Reshaping a minibinder against the SUMO protein Smt3

How does a small protein grip a surface that is part positive charge and part exposed backbone? The site on Smt3, a SUMO protein from Cladophialophora, poses this problem. The target's Arg22, Lys37, Lys39, Lys46 and Arg50 surround a strand running from Glu33 to Val38, and any polar group a binder covers there needs a partner to replace the water it loses.

The target sequence is: MDDTPAHPDGEGAQQGDVTSRRISIVVKDGHNEVHFKVKGTTKLAKVMDRFCESQGKNPATVRFGIDGERIRPDQTPDDLDMEDGDIIEMTEEQIGGCEQ

The starting binder, 82 residues long, is: SIEEGIREFLYRVRRFLRERGKDVLTEEIIERYVRRFLEAEDPDEVFDELLDELERRAGDDDDLAAFFNYGEFMRIMRAAQQ

The two are predicted to dock like this:
């Protein structure tokens, strides 16, 4: 009988974490929420621009953050260690120059 | 119906892509994904597969930014459970 185990255990713990993944993220503006499906390498600028377009917002008048940290357009979910179900909050940027 | 909702969502995706010069979502593919979504234990995984297929067919460009109203689709899928 030939029953020689070539390798008892070698690589189960590390192979699953190195591949790209998509996550579902939610962008909220206080009234609405939109769900996006993105890769960890997707530039968040794409998400922000799409959200602004869909909601009729001027990108220059808003900002996006997660847990109080502002998100920059060149960042990705991997850069922010985002996980499935994470929520991005959009708020109106205070635009100086007007007293109202 | 759920099936109609899924199909209409996929038609909107196709129109979105066609408006950007990407005619990659054929009727055959749409019907295949309608069935897969109806049978899915995890529709989120099927949606990932759809996005991967669209990237392969259209190239990895901004029009595939997976922004096709995913929340609306998920509402359709959850309504089936009520």
């Amino acid at each position: 009988m030939d029953d020689t185990p070539a390798h008892p255990d070698g690589e189960g713990a590390q192979q699953g974490d190195v591949t790209s993944r998509r996550i579902s993220i939610v962008v909220k503006d206080g009234h609405n929420e939109v769900h996006f499906k993105v890769k960890g390498t997707t530039k968040l600028a794409k998400v922000m621009d799409r959200f602004c377009e869909s909601q009729g917002k001027n990108p220059a008048t808003v900002r996006f953050g997660i847990d109080g940290e502002r998100i920059r357009p060149d960042q990705t979910p991997d850069d922010l260690d985002m996980e499935d179900g994470d929520i991005i909050e959009m708020t109106e940027e205070q635009i100086g120059g007007c007293e109202q | 119906s759920i099936e109609e909702g899924i199909r209409e969502f996929l038609y909107r995706v196709r129109r979105f892509l066609r408006e950007r010069g990407k005619d990659v979502l054929t009727e055959e593919i749409i019907e295949r994904y309608v069935r897969r979504f109806l049978e899915a234990e995890d529709p989120d995984e099927v949606f990932d597969e759809l996005l991967d297929e669209l990237e392969r067919r259209a190239g990895d460009d901004d029009d595939l930014a997976a922004f096709f109203n995913y929340g609306e689709f998920m509402r359709i899928m959850r309504a089936a459970q009520q």

All structures and binding outcomes here are computed, with no affinity measurements behind them. At the start, the binder's third helix offers Asp44 and Asp48 to the target's Lys37, and Asp52 and Glu55 to its Arg22. From the following loop, binder Asp62 pairs with target Lys46. Each step alters the running best, initially this design.

In the first step the binder carries p.Leu51Arg and p.Tyr70Met, and is predicted to underperform the running best by a wide margin. Leu51, in the third helix, rests against the target's Arg22, and Tyr70, in the loop, against its His35 and Lys37. The variant finds no reliable binding position. Placing one arginine beside another plausibly causes repulsion, although the blame cannot be divided between the replacements.

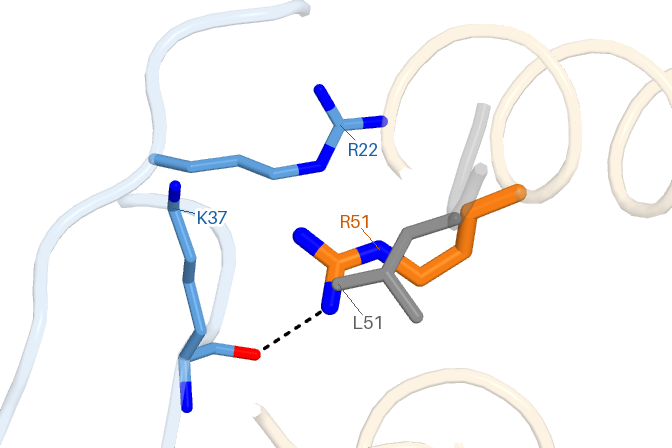
Close-up of p.Leu51Arg with target Arg22 and Lys37, showing the old side chain in gray, the new one in orange and target residues in blue. Here and below, any dashes link polar atoms that lie close in one sampled model; a bond that most other predictions lack is treated as absent in the text.

One would expect the next variant, p.Leu51Met, to bind more tightly than the running best. Methionine only grazes the target's Arg22, but the binder shifts. Its Asp48 and Asp63 gain salt bridges to Arg22, and Asp63 settles against target Val38, while the bridge from binder Asp44 to target Lys37 is lost. A flexible, uncharged side chain may let the acids approach the arginine. Met51 is carried forward.

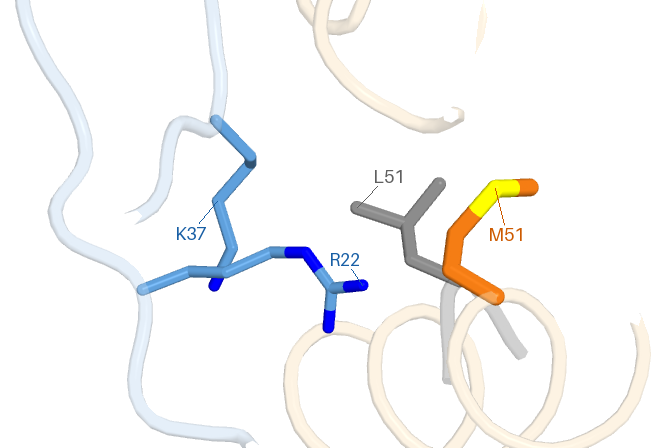
Close-up of p.Leu51Met with target Arg22 and Lys37.

The replacement p.Asp63Arg is likely detrimental to binding, relative to the running best. Besides pairing with the target's Arg22, this loop aspartate hydrogen bonds to its Thr42 and the backbone of its Lys39. Arginine keeps no lasting contact, and binder Asp48 and Asp62 lose salt bridges too. The spot appears to want a hydrogen bond acceptor with negative charge, and arginine offers the opposite.

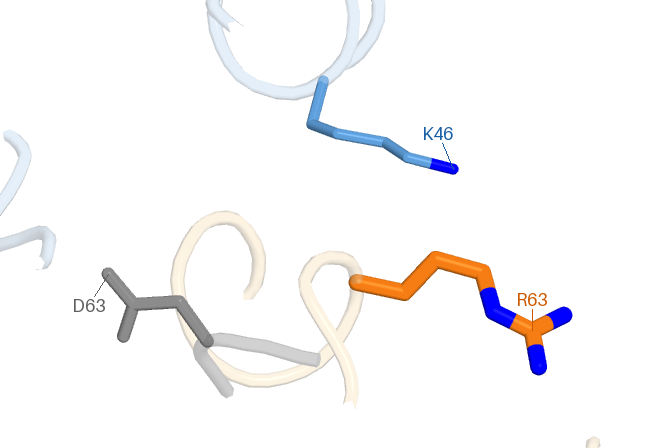
Close-up of p.Asp63Arg with target Lys46, the old binder laid onto the new pose.

With p.Gly71Ala, the binder is predicted to underperform the running best. Gly71, in the fourth helix, makes a backbone-to-backbone hydrogen bond with the target's His35. Alanine loses that bond, and binder Tyr70 comes away from target Phe36. Even a methyl group may be too much where two backbones approach so closely.

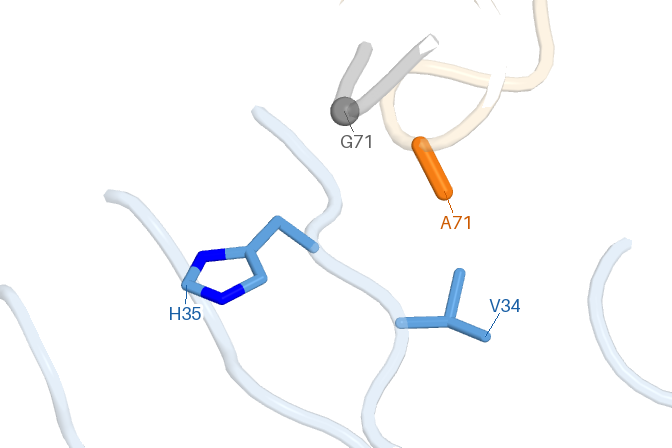
Close-up of p.Gly71Ala with target Val34 and His35.

One would expect the p.Asp52Asn variant to bind more weakly than the running best. Asp52, in the third helix, touches the target's Ser20 and forms a salt bridge with its Arg22. Asparagine has a similar shape but no charge, and manages only a hydrogen bond to the arginine. Binder Asp48 and Asp63 also let go of Arg22, and new salt bridges to target Lys37 and Arg50 apparently fail to compensate.

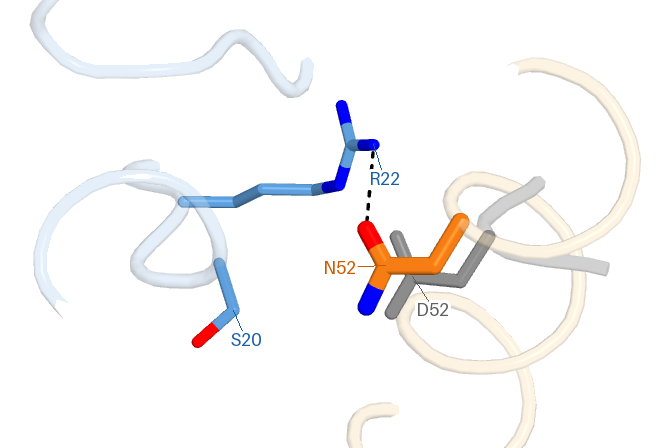
Close-up of p.Asp52Asn with target Ser20 and Arg22.

Together, p.Asp48Trp and p.Asn69Arg are likely very detrimental to binding. In the running best, Asp48 bridges the target's Arg22 and Lys37, while loop residue Asn69 lies lightly against its Val34 and His35. The variant has no dependable docked arrangement. Trading an acid for a bulky ring and adding a positive charge could each be costly on this basic surface.

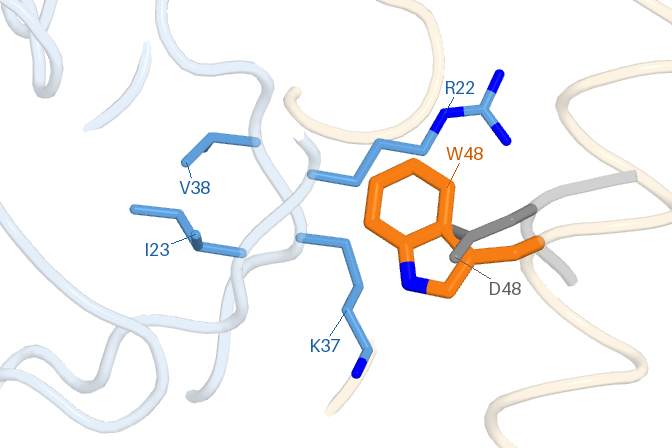
Close-up of p.Asp48Trp with target Arg22, Ile23, Lys37 and Val38.

Next the binder carries two loop replacements, p.Ala65Gly and p.Tyr70Val, and is predicted to outperform the running best by a wide margin. Ala65 leans on the target's Arg22, whereas glycine just brushes it and the strand. Valine preserves tyrosine's backbone hydrogen bond to target His35 and its packing on His35, Phe36 and Lys37. Binder Phe47 and Asp48 now press against Arg22, and Asp44 takes over the Lys37 salt bridge from Asp48. Smaller side chains may allow closer seating, though this step cannot say which matters. Both are carried forward.

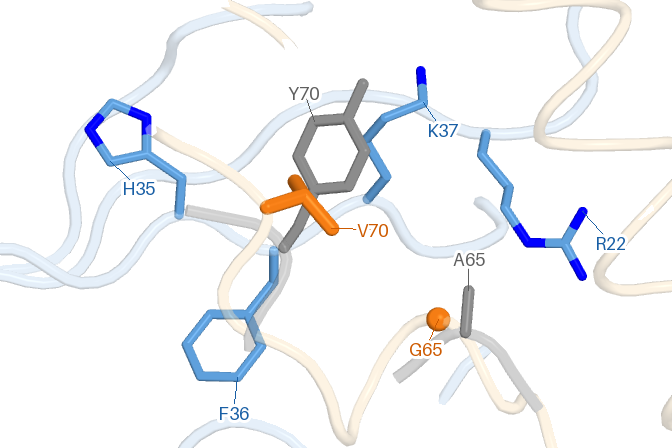
Close-up of p.Tyr70Val and p.Ala65Gly with target Arg22, His35, Phe36 and Lys37.

One would expect p.Val70Tyr, which restores tyrosine but leaves Gly65, to bind much more weakly than the running best. Tyrosine touches the same target residues as valine, yet binder Phe47 leaves target Arg22, and the salt bridge to target Lys37 passes back from Asp44 to Asp48. Valine therefore matters in its own right, at least alongside Gly65. Its compact, branched shape may suit backbone pairing with the strand while letting the third helix settle.

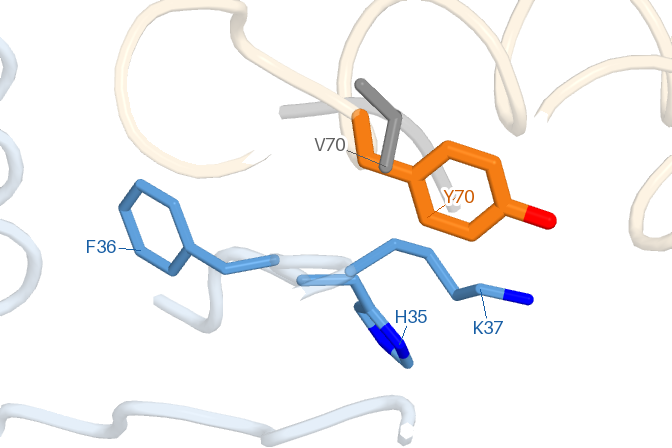
Close-up of p.Val70Tyr with target His35, Phe36 and Lys37.

The replacement p.Asn69Ile is likely very detrimental to binding. In the running best, Asn69 lies against the target's Val34 and hydrogen bonds to the backbone of its His35. With isoleucine, no convincing complex emerges. A hydrocarbon side chain cannot supply that bond, which suggests that this position needs more than a greasy neighbour for Val34.

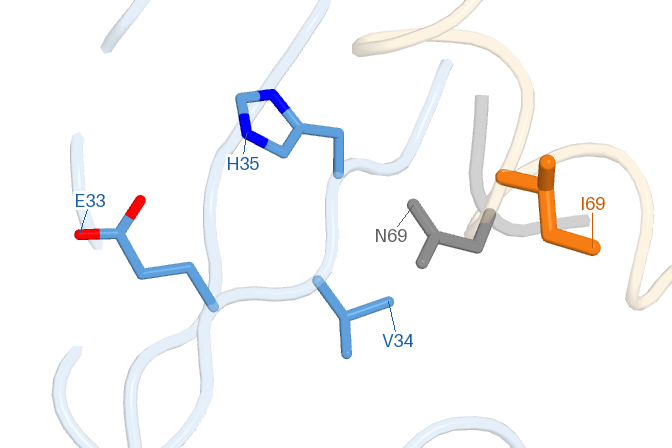
Close-up of p.Asn69Ile with target Glu33, Val34 and His35.

Carrying p.Asp63Glu and p.Asn69Arg, the binder is predicted to fall far short of the running best. Asp63 ties together the target's Arg22, Lys39 and Thr42, and Asn69 holds the backbone of its His35. The variant's placement is uncertain. Glutamate keeps the charge and arginine can still donate hydrogen bonds, but both are longer, so either might overshoot its partners.

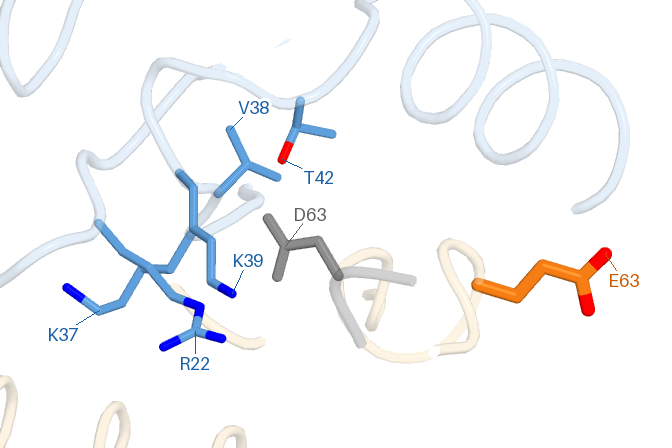
Close-up of p.Asp63Glu with target Arg22, Lys37, Val38, Lys39 and Thr42, the variant laid onto the earlier design's pose.

One would expect the variant with p.Glu3Arg and p.Ala66Val to bind more tightly than the running best. Position 3, in the first helix, has no persistent target contact in either form. In the loop, Ala66 only skims a patch that includes the target's Phe36, Val38, Lys46 and Val47, whereas valine packs against Lys46. Binder Asp48 adds a backbone hydrogen bond to target Arg22 and regains Lys37, and binder Glu49 reaches target Thr19. Better filling by valine is a plausible explanation, but neither replacement is tested alone. Both are carried forward.

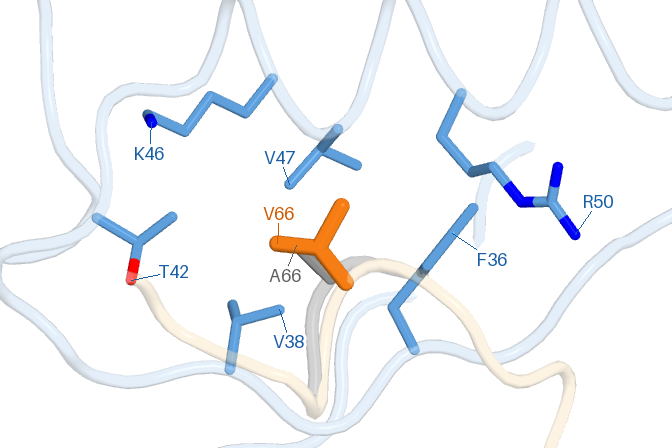
Close-up of p.Ala66Val with target Phe36, Val38, Thr42, Lys46, Val47 and Arg50.

The pair p.Val66Asp and p.Phe67Trp is likely very detrimental to binding. Aspartate gives up valine's packing on the target's Lys46 and hydrogen bonds to its Thr42. Tryptophan lies against target Arg50 but lacks the backbone hydrogen bond that Phe67 makes to it, and the third helix loses contacts as well. Either a charge in a partly nonpolar patch or a larger ring could unseat the loop.

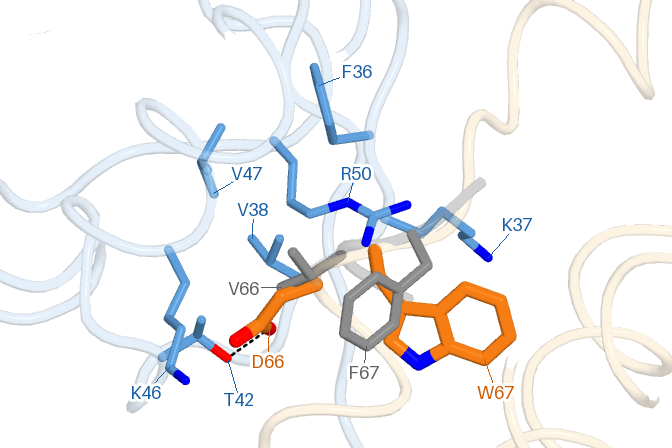
Close-up of p.Val66Asp and p.Phe67Trp with target Phe36, Lys37, Val38, Thr42, Lys46, Val47 and Arg50.

With p.Val70Asp, the binder is predicted to underperform the running best badly. Valine's backbone bond and packing along the target's strand dwindle to a faint touch on His35, and binder Phe47 and Asp48 lose contacts with target Arg22. Although target Lys37 is nearby, a small side chain here seems useful only if it is also nonpolar.

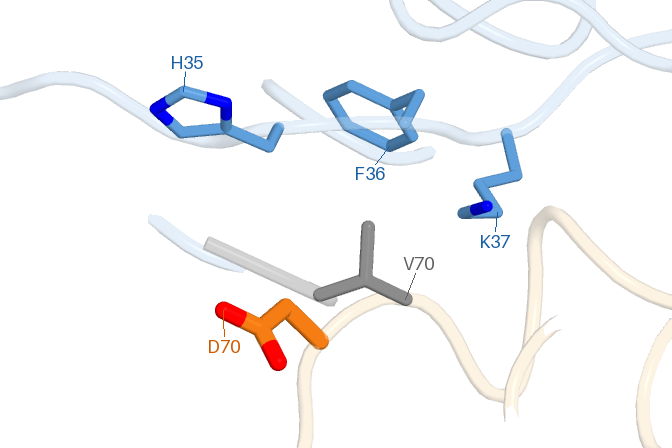
Close-up of p.Val70Asp with target His35, Phe36 and Lys37.

One would expect the variant with p.Asp48Glu and p.Asn69Gln to bind much more weakly than the running best. Asp48 now fits against the target's Thr19, Arg21 and Arg22 and pairs with both Arg22 and Lys37, while Asn69 still holds the target's His35 backbone. The variant yields no trustworthy binding mode. Each replacement merely adds a methylene group, suggesting that reach is critical at one or both positions.

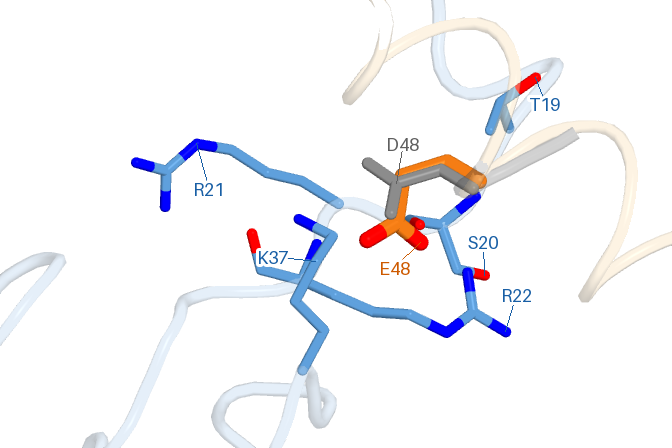
Close-up of p.Asp48Glu with target Thr19, Ser20, Arg21, Arg22 and Lys37, the variant laid onto the earlier design's pose.

The replacement p.Gly65Glu is likely very detrimental to binding. Where glycine scarcely meets the target's strand, glutamate gains a salt bridge to target Arg22 and a hydrogen bond to the backbone of target Lys39. However, the binder moves, and its Asp48 loses its hydrogen bonds involving backbone at Arg22. An attractive new contact can apparently cost more than it brings when room must be made for it.

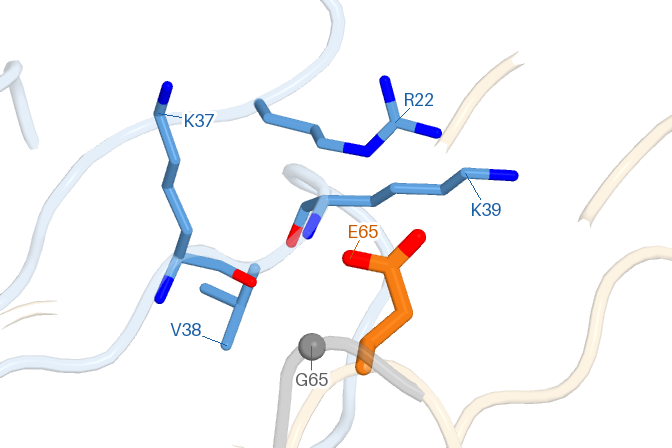
Close-up of p.Gly65Glu with target Arg22, Lys37, Val38 and Lys39.

Here the binder carries p.Asp48Pro and p.Asp63Asn, and is predicted to do far worse than the running best. Both aspartates form salt bridges with the target's Arg22, and without them no credible placement is found. Losing these charges is a reasonable explanation, although proline may also distort the third helix.

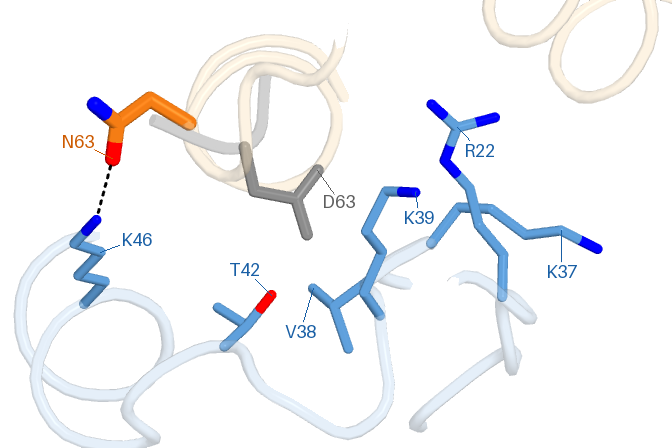
Close-up of p.Asp63Asn with target Arg22, Lys37, Val38, Lys39, Thr42 and Lys46.

One would expect the variant with p.Phe16Asn and p.Asp52Pro to bind much more weakly than the running best. Phe16, in the first helix, has no stable target contact, and asparagine only brushes the target's Arg50. Proline forfeits Asp52's salt bridge to target Arg22 and its hydrogen bond to the backbone of target Ser20, and binder Phe47 and Asp48 loosen from Arg22. These losses may suffice, but either replacement could also disturb the binder's fold.

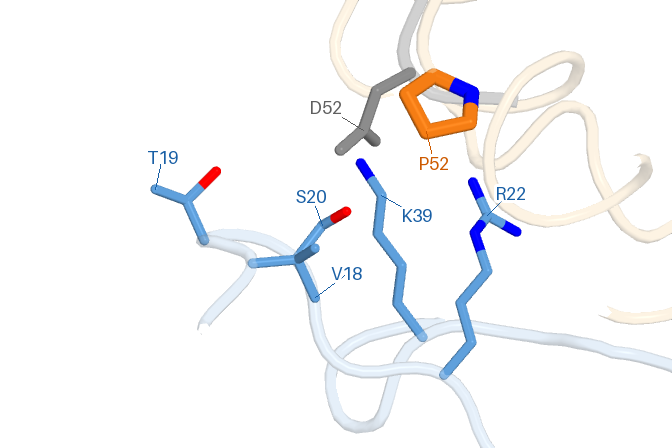
Close-up of p.Asp52Pro with target Val18, Thr19, Ser20, Arg22 and Lys39.

The replacement p.Phe67Asp is likely very detrimental to binding. Aspartate keeps the backbone hydrogen bond to the target's Arg50 and adds a salt bridge to its Lys46, so the local contacts do not explain the result. Farther off, binder Asp44, Phe47 and Asp48 lose contacts with target Lys37 or Arg22. The phenyl ring may help hold the binder's loop in shape.

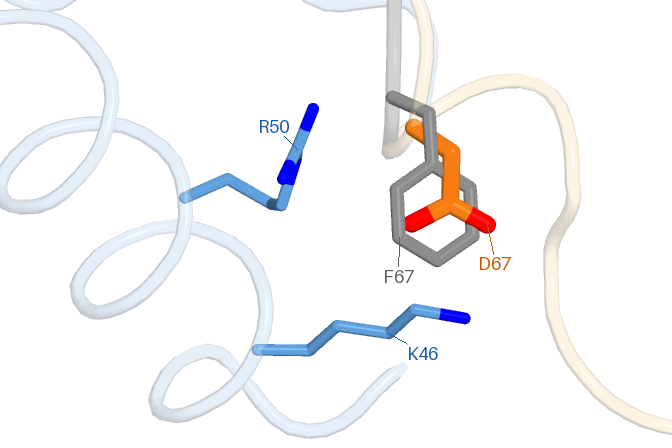
Close-up of p.Phe67Asp with target Lys46 and Arg50.

Carrying p.Asp52Leu and p.Arg75Asp, the binder is predicted to underperform the running best by a wide margin. Leucine cannot reproduce Asp52's polar bonds and only grazes the target's Ser20. In the fourth helix, position 75 loses its marginal touch on target His35. The binder's Phe47 and Asp48 again loosen from target Arg22. This fits a need for an acid at position 52, though position 75 may contribute.

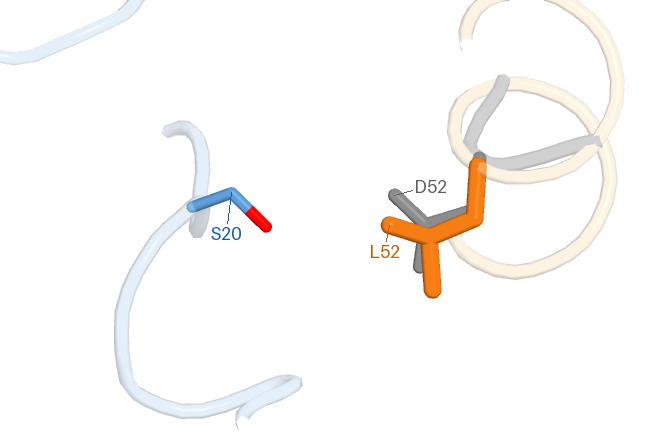
Close-up of p.Asp52Leu with target Ser20, the old binder laid onto the new pose.

The best design overall carries p.Glu3Arg, p.Leu51Met, p.Ala65Gly, p.Ala66Val and p.Tyr70Val. Its interface is modelled with confidence, and it is predicted to bind far better than the starting design.

Its sequence is: SIREGIREFLYRVRRFLRERGKDVLTEEIIERYVRRFLEAEDPDEVFDELMDELERRAGDDDDLGVFFNVGEFMRIMRAAQQ

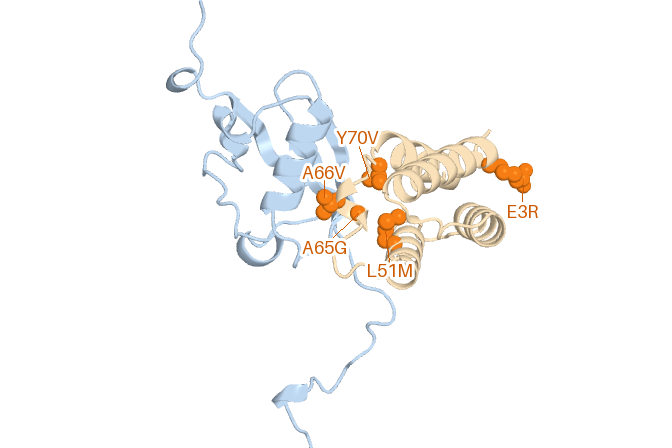
The final complex, with the target in pale blue, the binder in pale orange and the side chains that differ from the start as orange spheres.

For this target, the predictions favor a cluster of acids around its Arg22, with aspartate at binder positions 48, 52 and 63, flexible Met51 alongside and Phe47 packing against the arginine. Binder Asp44, Glu55 and Asp62 extend the charge pairing to the target's Lys37, Lys39 and Lys46. Along the target's strand, they favor a short polar Asn69, a compact nonpolar Val70 and minimal bulk at binder positions 65 and 71. Near the target's Lys46 and Arg50, they favor keeping Phe67 and, less certainly, Val66.

The predictions discourage neutralizing or reversing the charges around the target's Arg22 and, on evidence from paired replacements, lengthening the short polar side chains or putting proline in the third helix. They also discourage adding acids at binder positions 65, 67 or 70 simply because the target is basic. Extra charge appears to help only where the binder can stay closely seated against both Arg22 and the strand.